User: The target is the N-terminal TY-Chap domain-containing protein from Nocardia nova, with this sequence: MDEVVALVRRTLAATTGDGDDVAVLTAGAGFVQWLGYPDAVQIEITHPALAQRKSWWRRSSPPNPLREAKIAALTDLGFTQGPVNYGREISTTELDWDQIAAIIASVLDRVLDVRDADSISIETF

The starting nanobody is: QVQLVESGGGLVQPGRSLRLSCAASGYIRSIKYMAWYRQAPGKQRELVASITSGGSTRYADSVKGRFTISRDNGKNTVYLQMNSLKPEDTAVYYCNVEFFGYWGQGTQVTVSS

A model of the two together, with the target as the first chain:
């Protein structure tokens, strides 16, 4: 986990200044991506386990404990569902970059099931 | 309050071209990321193309070589030039600004003989 936090922190530094603007961190079937500003970051997450499945045409889906646990983790970390992905915008007036990196690392751990940094594929642009 | 206005959709024959545009207003800072998505009936909304303020572009494999995304420097306007249109390009096309915050109402593109 410390190695993942350090990776995220370096990638934030590379995408919140004069360099690149976007990072995409892929782990398995899911990804965390962000758009960086000098004083803020817009973070999005998706994973197939977040998808809701209907068991009958217009009635409630049966409970899915894995999906519910991932949604609970995202809610705990301040993320909300958008039209395509879950997201959160964080300003550096609210949290510093070390705290932001810890939140992103927690998403990688709790939602994308990342256990080590070697399992993360990174693209910036 | 941010508003997105898409235009340029329509009904065209296969092989023809359309140019979509999207103007964002009410935004108080420079927009770093603009994108076009599309949604065909019964399908999920999918990314078509995106562009950053630095000029980096990305395209869905199904449109590479046929579609070109561009933006007007100094304006919050993004364009999608759609060449060699195919019936499978039929969809509602949505403008998206930044990752999750703002979406347009959509513009219909129909490619049919």
């Amino acid at each position: 986990m410390d190695e993942v936090v350090a990776l995220v922190r370096r990638t934030l530094a590379a995408t919140t200044g004069d360099g690149d603007d976007v990072a995409v961190l892929t782990a398995g079937a899911g990804f965390v991506q962000w758009l960086g500003y000098p004083d803020a970051v817009q973070i999005e997450i998706t994973h197939p386990a977040l998808a809701q499945r209907k068991s009958w045409w217009r009635r409630s889906s049966p409970p899915n404990p894995l999906r519910e646990a991932k949604i609970a983790a995202l809610t705990d970390l301040g993320f909300t569902q958008g039209p395509v992905n879950y997201g959160r915008e964080i300003s550096t007036t609210e949290l510093d970059w070390d705290q932001i990196a810890a939140i992103i690392a927690s998403v990688l751990d709790r939602v994308l099931d990342v256990r080590d940094a070697d399992s993360i594929s990174i693209e910036t642009f | 309050q941010v508003q997105l206005v898409e235009s340029g959709g329509g009904l065209v024959q296969p092989g023809r071209s359309l140019r979509l545009s999207c103007a964002a207003s009410g935004y108080i800072r420079s927009i770093k990321y603009m994108a076009w998505y599309r949604q065909a009936p019964g399908k999920q909304r999918e990314l078509v193309a995106s562009i950053t303020s630095g000029g980096s572009t990305r395209y869905a494999d199904s449109v590479k070589g046929r579609f070109t995304i561009s933006r007007d420097n100094g304006k919050n306007t993004v364009y999608l030039q759609m060449n060699s249109l195919k019936p499978e390009d039929t969809a509602v096309y949505y403008c998206n600004v930044e990752f999750f915050g703002y979406w347009g109402q959509g513009t219909q593109v129909t490619v049919s003989s």

Where does it sit?

Model: On a set of target strands, where L35, Y37 and F125 offer hydrophobic surface among the acidic D21, E44 and E89. The binder's CDR1 lies by target D21 and Y37, CDR2 reaches target F125, and CDR3 crosses the middle of the site. Numbering is sequential along each chain, not an antibody scheme. The structures are computed, and every effect on binding is a model's judgment of the interface, not a measurement.

User: What does F99V+F100Y do in CDR3?

Model: It ranks worse than the start, which remains the current lead. Binder F99 originally lies against target V22, Q33, W34, L35 and E44, and binder F100 against target G87 and R88. The new design has no reliable pose, so its contacts cannot explain the loss.

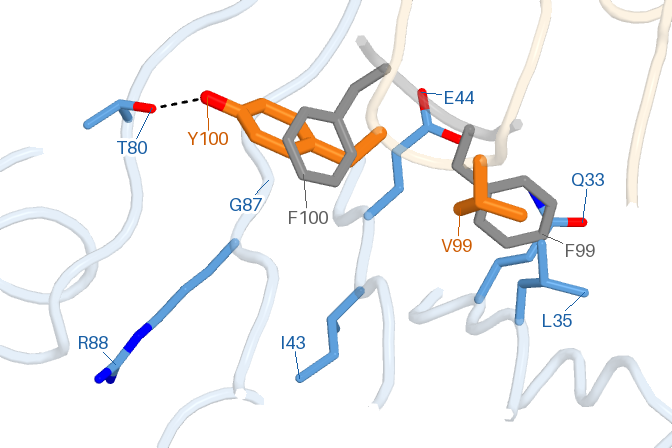
F99V+F100Y is shown near target Q33, L35, G87 and R88, with old side chains gray, new ones orange and target residues blue. These views use one predicted model apiece and draw its polar contacts as dashes; the description keeps to bonds found in a majority of the models.

User: And K32N, in CDR1?

Model: It is predicted to diminish binding sharply. The lysine forms a salt bridge with target D21, hydrogen-bonds to the G36 backbone and rests on L35 and Y37. Asparagine, shorter and neutral, probably cannot replace that reach and charge, and the model finds no dependable placement.

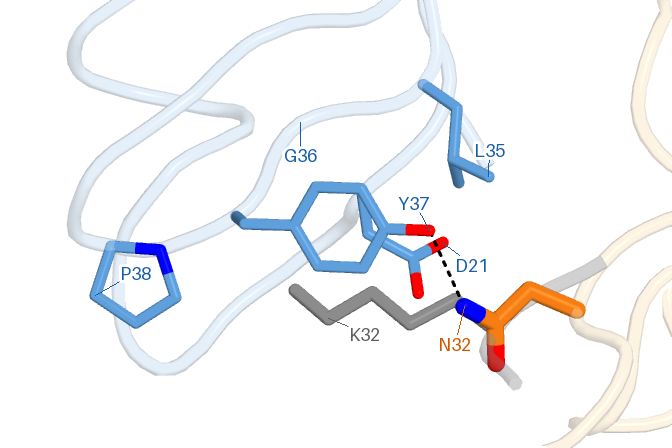
K32N is shown with target D21, L35, G36 and Y37.

User: What about F100W+G101K in CDR3?

Model: This ranks better and becomes the current lead. The larger tryptophan keeps target G87 and R88, extends to E44 and E89, and hydrogen-bonds to Q42. Where glycine had no stable contact, binder K101 pairs with target E89, and binder R29 gains a salt bridge to target D39. Both added surface and complementary charge may contribute.

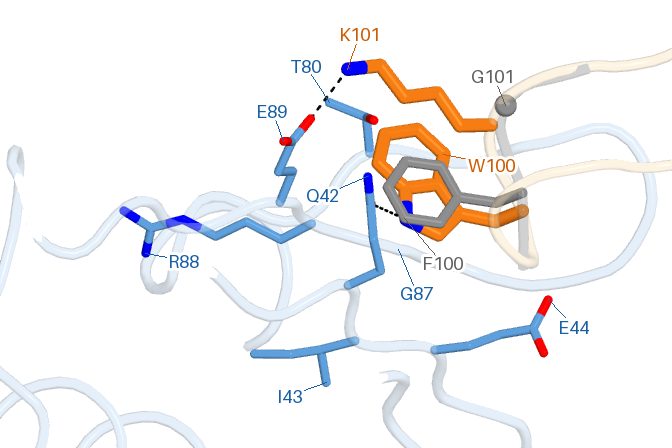
F100W+G101K is shown with target Q42, E44, R88 and E89.

User: How does F99V+W100Y fare on that design?

Model: It is a predicted loss. Valine keeps target Q33, L35 and E44 but gives up V22 and W34. Tyrosine holds much of the tryptophan's patch and makes hydrogen bonds involving backbone atoms, while binder E98 stops packing against target Y37. The smaller side chains probably cover the strands less well.

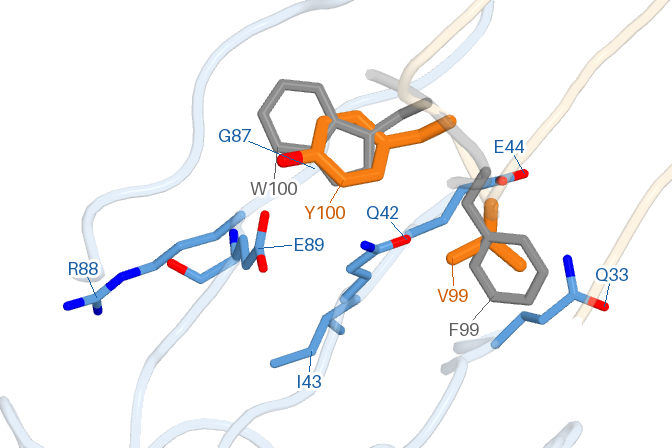
F99V+W100Y appears beside target Q33, Q42, E44 and E89.

User: What of S56R+R58Y+E98G, across CDR2 and CDR3?

Model: It is predicted to boost binding, and all three substitutions carry forward. Binder R56 stays on target F125 and adds a salt bridge to E123, while binder Y58 leaves F125. Glycine loses the glutamate's hydrogen bonds to target Y37 and Q42, but removing a negative charge near an acidic surface may compensate. Binder S30 gains a backbone hydrogen bond to target Y37, binder R45 meets target P83, and binder W100 trades its hydrogen bond to target Q42 for packing. No single substitution can take the credit.

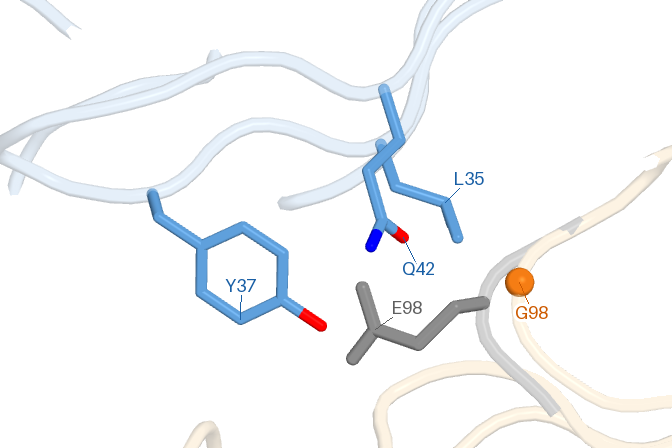
E98G is shown with target L35, Y37 and Q42.

User: And R56S+T57I+F99G?

Model: It ranks far worse, with no trustworthy pose. Glycine removes the ring lying on target W34 and L35, and serine cannot form the salt bridge to target E123. Binder T57, in CDR2, had no regular contact to lose.

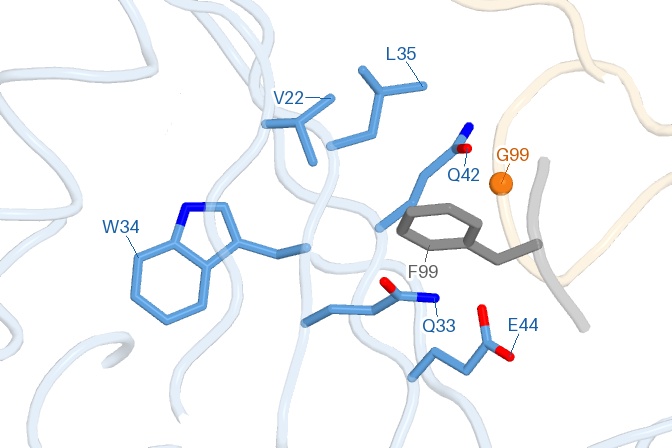
F99G is shown with target Q33, W34, L35 and E44.

User: What happens with R29N+W100T?

Model: A large predicted loss follows. In the current lead, binder R29 in CDR1 rests on target Y37 and bridges to D39 and E89, while binder W100 spans target Q42 to E44 and Y86 to E89. Small neutral replacements probably supply neither the charge nor the breadth, though their placement is uncertain.

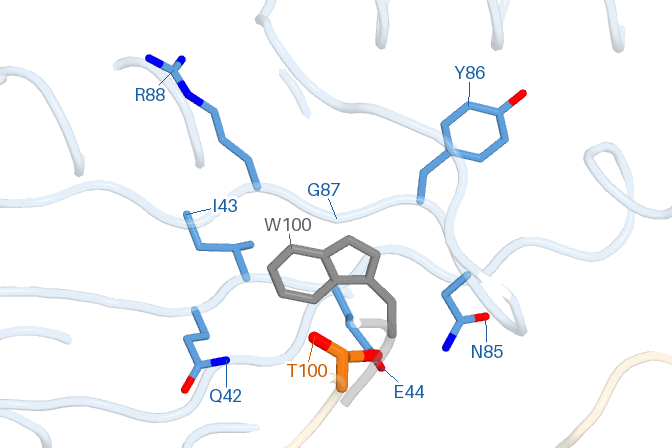
W100T appears among target Q42, E44, Y86 and R88.

User: How about R56G+F99W?

Model: This ranks far worse. Binder W99 keeps the phenylalanine's partners and adds target V22 and Q42, but neighboring W100 loses target E44. In CDR2, glycine gives up target E123 and F125, and binder T52 also leaves F125. The bulkier ring may disturb its neighbor, or the loosened CDR2 may be responsible.

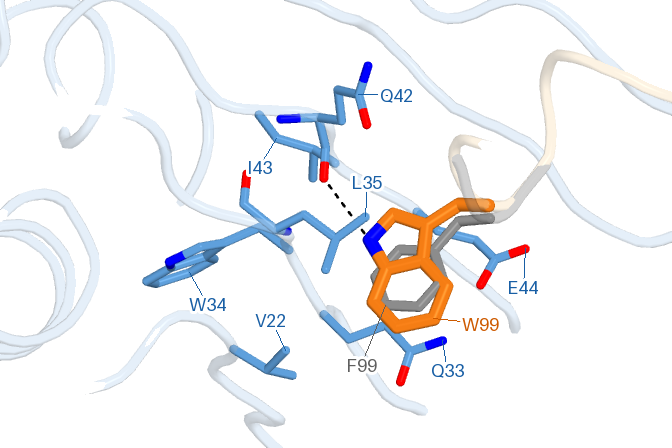
F99W is shown with target V22, W34, Q42 and E44.

User: What does F99V do alone?

Model: It is predicted to diminish binding greatly, and the nanobody no longer docks convincingly. This isolates binder position 99: a short, branched side chain apparently cannot replace the flat ring across target Q33, W34, L35 and E44, despite being hydrophobic.

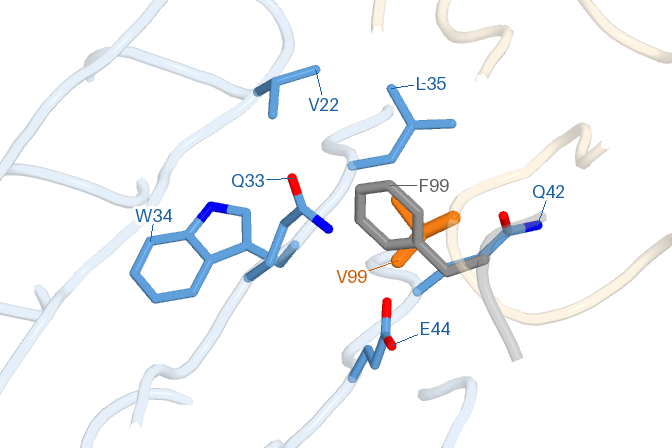
F99V is shown with target Q33, W34, L35 and E44.

User: And T52V+R56L+F99N?

Model: The design ranks far worse and has no settled pose. Binder T52 and R56 both touched target F125, and leucine cannot pair with target E123. Asparagine puts a small polar amide in place of the binder's F99 ring, a plausible cause that is not separated from the CDR2 changes.

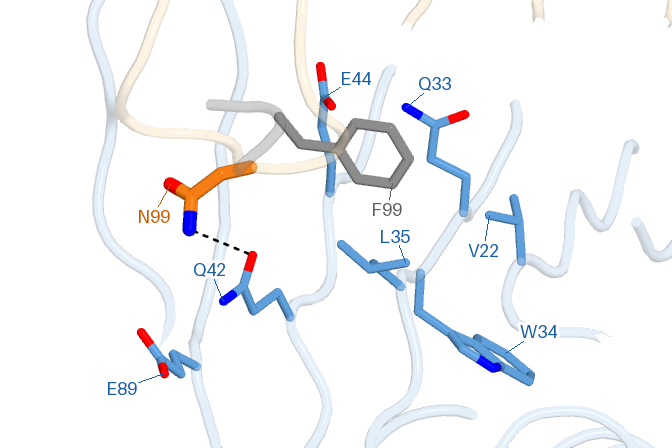
F99N appears beside target Q33, W34, L35 and E44.

User: What about Y27F in CDR1?

Model: It is a predicted gain and becomes the current lead. The tyrosine hydrogen-bonded to target Q42, whereas phenylalanine, lacking the hydroxyl, makes no persistent target contact. The contacts do not explain the improvement.

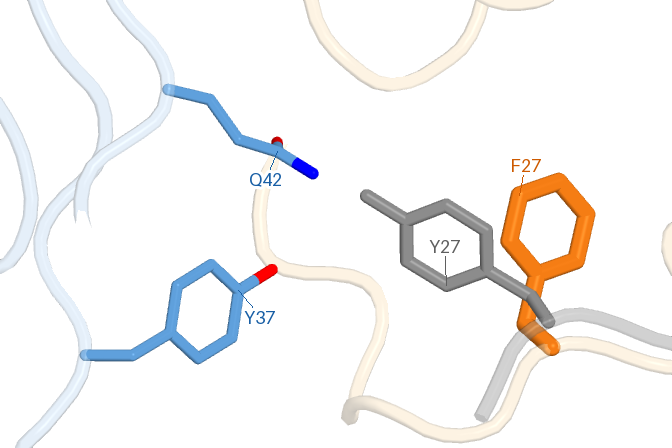
Y27F is shown with target Y37 and Q42.

User: How does K32W+R56H+K101S compare?

Model: It ranks far worse. The replaced binder residues formed salt bridges with target D21, E123 and E89, respectively. Stripping positive charge from every CDR probably spoils the match to this acidic site, and the model cannot place the result with confidence.

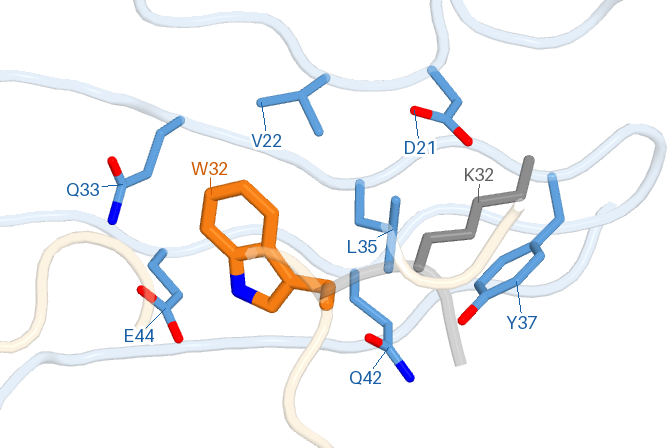
K32W is shown with target D21, L35 and Y37.

User: And R29V+F99S+K101H?

Model: Predicted binding falls steeply, leaving no clear pose. Valine cannot keep the arginine's salt bridges to target D39 and E89, and mostly neutral histidine is a poor substitute for lysine beside target E89. Serine also removes the ring over target L35, so charge and packing effects are mixed.

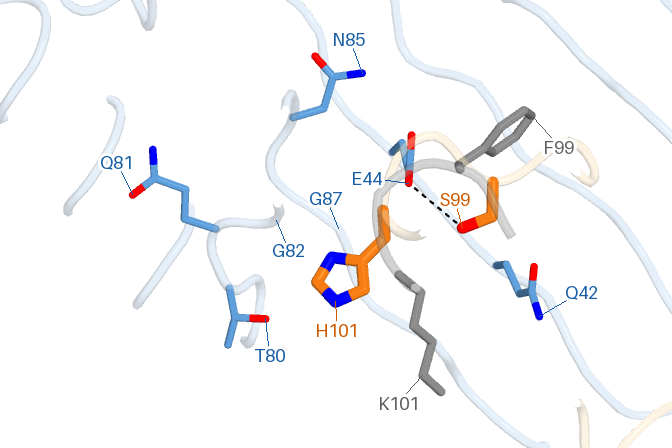
F99S+K101H appears with target Q42, E44, N85 and G87.

User: What does S30P+G98K do?

Model: It ranks far worse. Proline in CDR1 preserves the backbone hydrogen bond to target Y37, and lysine lies against target Q42, which glycine only grazed. These contacts do not account for the loss; proline might strain the loop, or lysine might fit poorly.

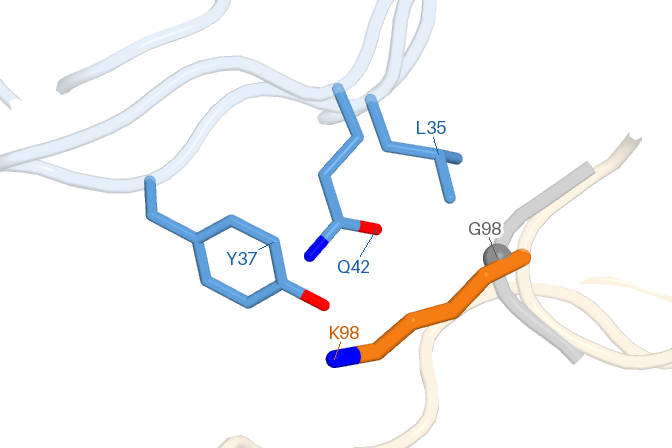
G98K is shown with target L35, Y37 and Q42.

User: How about R56S+F99Y?

Model: It is a large predicted loss. Tyrosine keeps the phenylalanine's partners, and serine keeps target F125 without the bridge to E123. Binder W100 gains a hydrogen bond to target T80 but leaves Q42 and I43, and binder K101 loses target E89. The added hydroxyl may shift CDR3, although it is not tested alone.

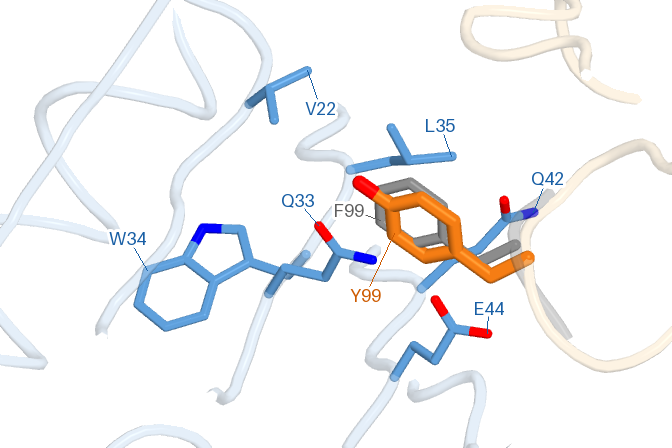
F99Y is shown with target Q33, W34, L35 and E44.

User: And R29K+Y33W+W100V?

Model: This ranks far worse. Binder K29 retains target Y37 and D39 but loses E89, and binder W33 sits on target L35 as the tyrosine did. Valine reaches only target E44 and G87, and binder S30 loses its backbone hydrogen bond. The shrunken footprint at binder position 100 is a likely contributor.

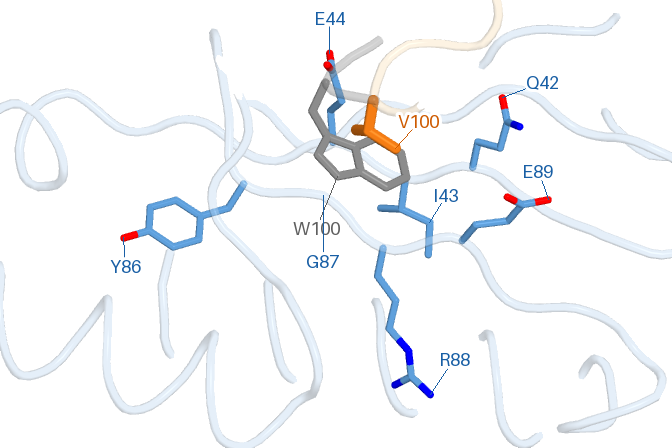
W100V appears among target Q42, E44, G87 and E89.

User: What happens with R56S+G98Q?

Model: It is predicted to boost binding and becomes the current lead. Glutamine rests on target L35 and hydrogen-bonds to Y37 and Q42, recovering the starting glutamate's contacts without its charge. Binder K32 gains target L35 but loses its bond to G36, and binder R45 and T52 leave target P83 and F125, respectively. Serine still touches target F125, so the salt bridge to E123 appears dispensable here.

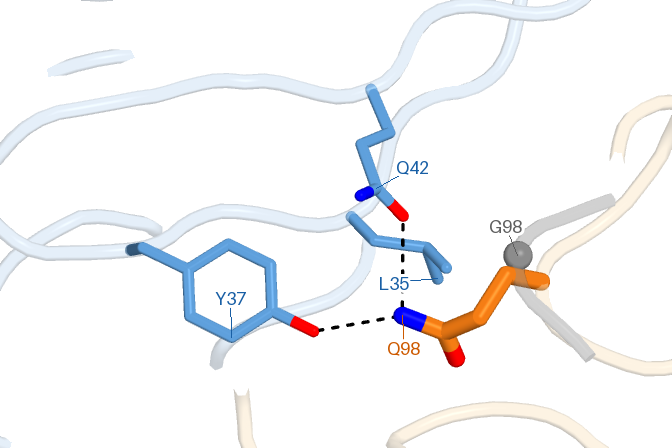
G98Q is shown with target L35, Y37 and Q42.

User: What about S53G+F99M?

Model: It ranks far worse. Binder S53 in CDR2 only brushed target D21, and glycine has no lasting contact. Methionine meets the same residues as phenylalanine, and binder K32 regains target G36, but binder W100 loses target Q42, I43 and E89. A rigid ring at position 99 may help hold the tryptophan in place.

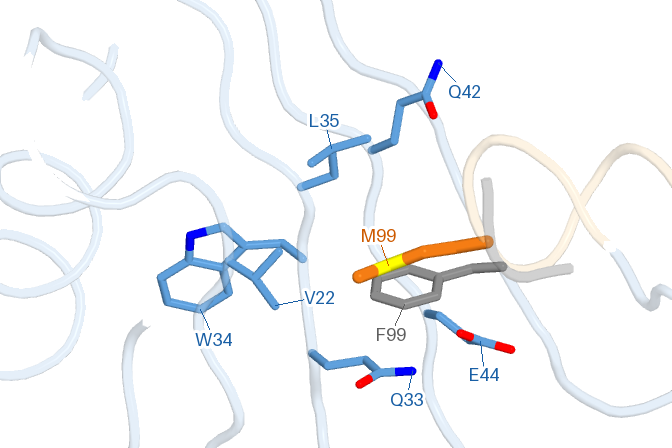
F99M is shown with target Q33, W34, L35 and E44.

User: And K32G+Y33N+T52S?

Model: It is predicted to diminish binding severely, with no credible pose. The CDR1 substitutions remove the lysine paired with target D21 and the ring on target L35. Binder T52 only skimmed target V22, so its change probably matters less.

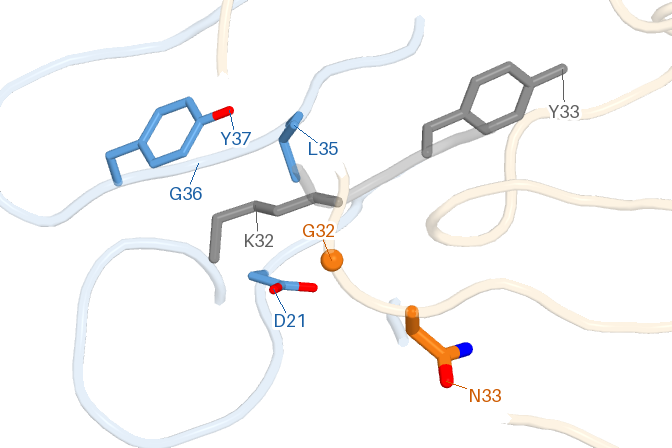
K32G+Y33N appears beside target D21, L35, G36 and Y37.

User: Which design ranks best overall?

Model: The one carrying Y27F+R58Y+E98Q+F100W+G101K, with position 56 back to serine. It ranks far better than the start, and its interface is predicted with confidence. Its sequence is: QVQLVESGGGLVQPGRSLRLSCAASGFIRSIKYMAWYRQAPGKQRELVASITSGGSTYYADSVKGRFTISRDNGKNTVYLQMNSLKPEDTAVYYCNVQFWKYWGQGTQVTVSS

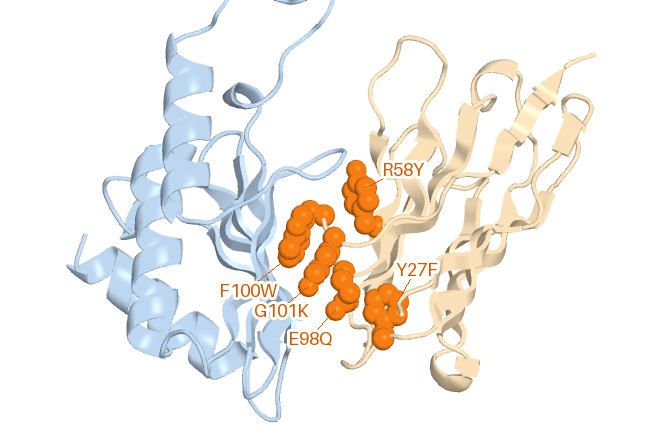
The final complex shows the target in pale blue and the binder in pale orange, with side chains that differ from the start as orange spheres.

User: What does this target want from a binder?

Model: The predictions favor an aromatic CDR3 core: binder F99 on target Q33, W34, L35 and E44, and binder W100 across target Q42 to E44 and Y86 to E89. Beside them, neutral Q98 supplies hydrogen bonds to target Y37 and Q42.

Around that core, they favor positive side chains facing specific acids: binder K32 with target D21, binder R29 with target D39 and E89, and binder K101 with target E89. Binder Y33 covers target L35, while the binder's framework Y37, R45 and W103 meet the target loop at V84. Phenylalanine is preferred to tyrosine at binder position 27, and position 56 accommodates serine or arginine.

They disfavor shrinking binder W100, removing the positive charges at 29, 32 and 101, or replacing F99, since every design that changes it ranks worse, even with another aromatic. Only Y27F, K32N and F99V are tested alone, so the other preferences are inferred from combined substitutions.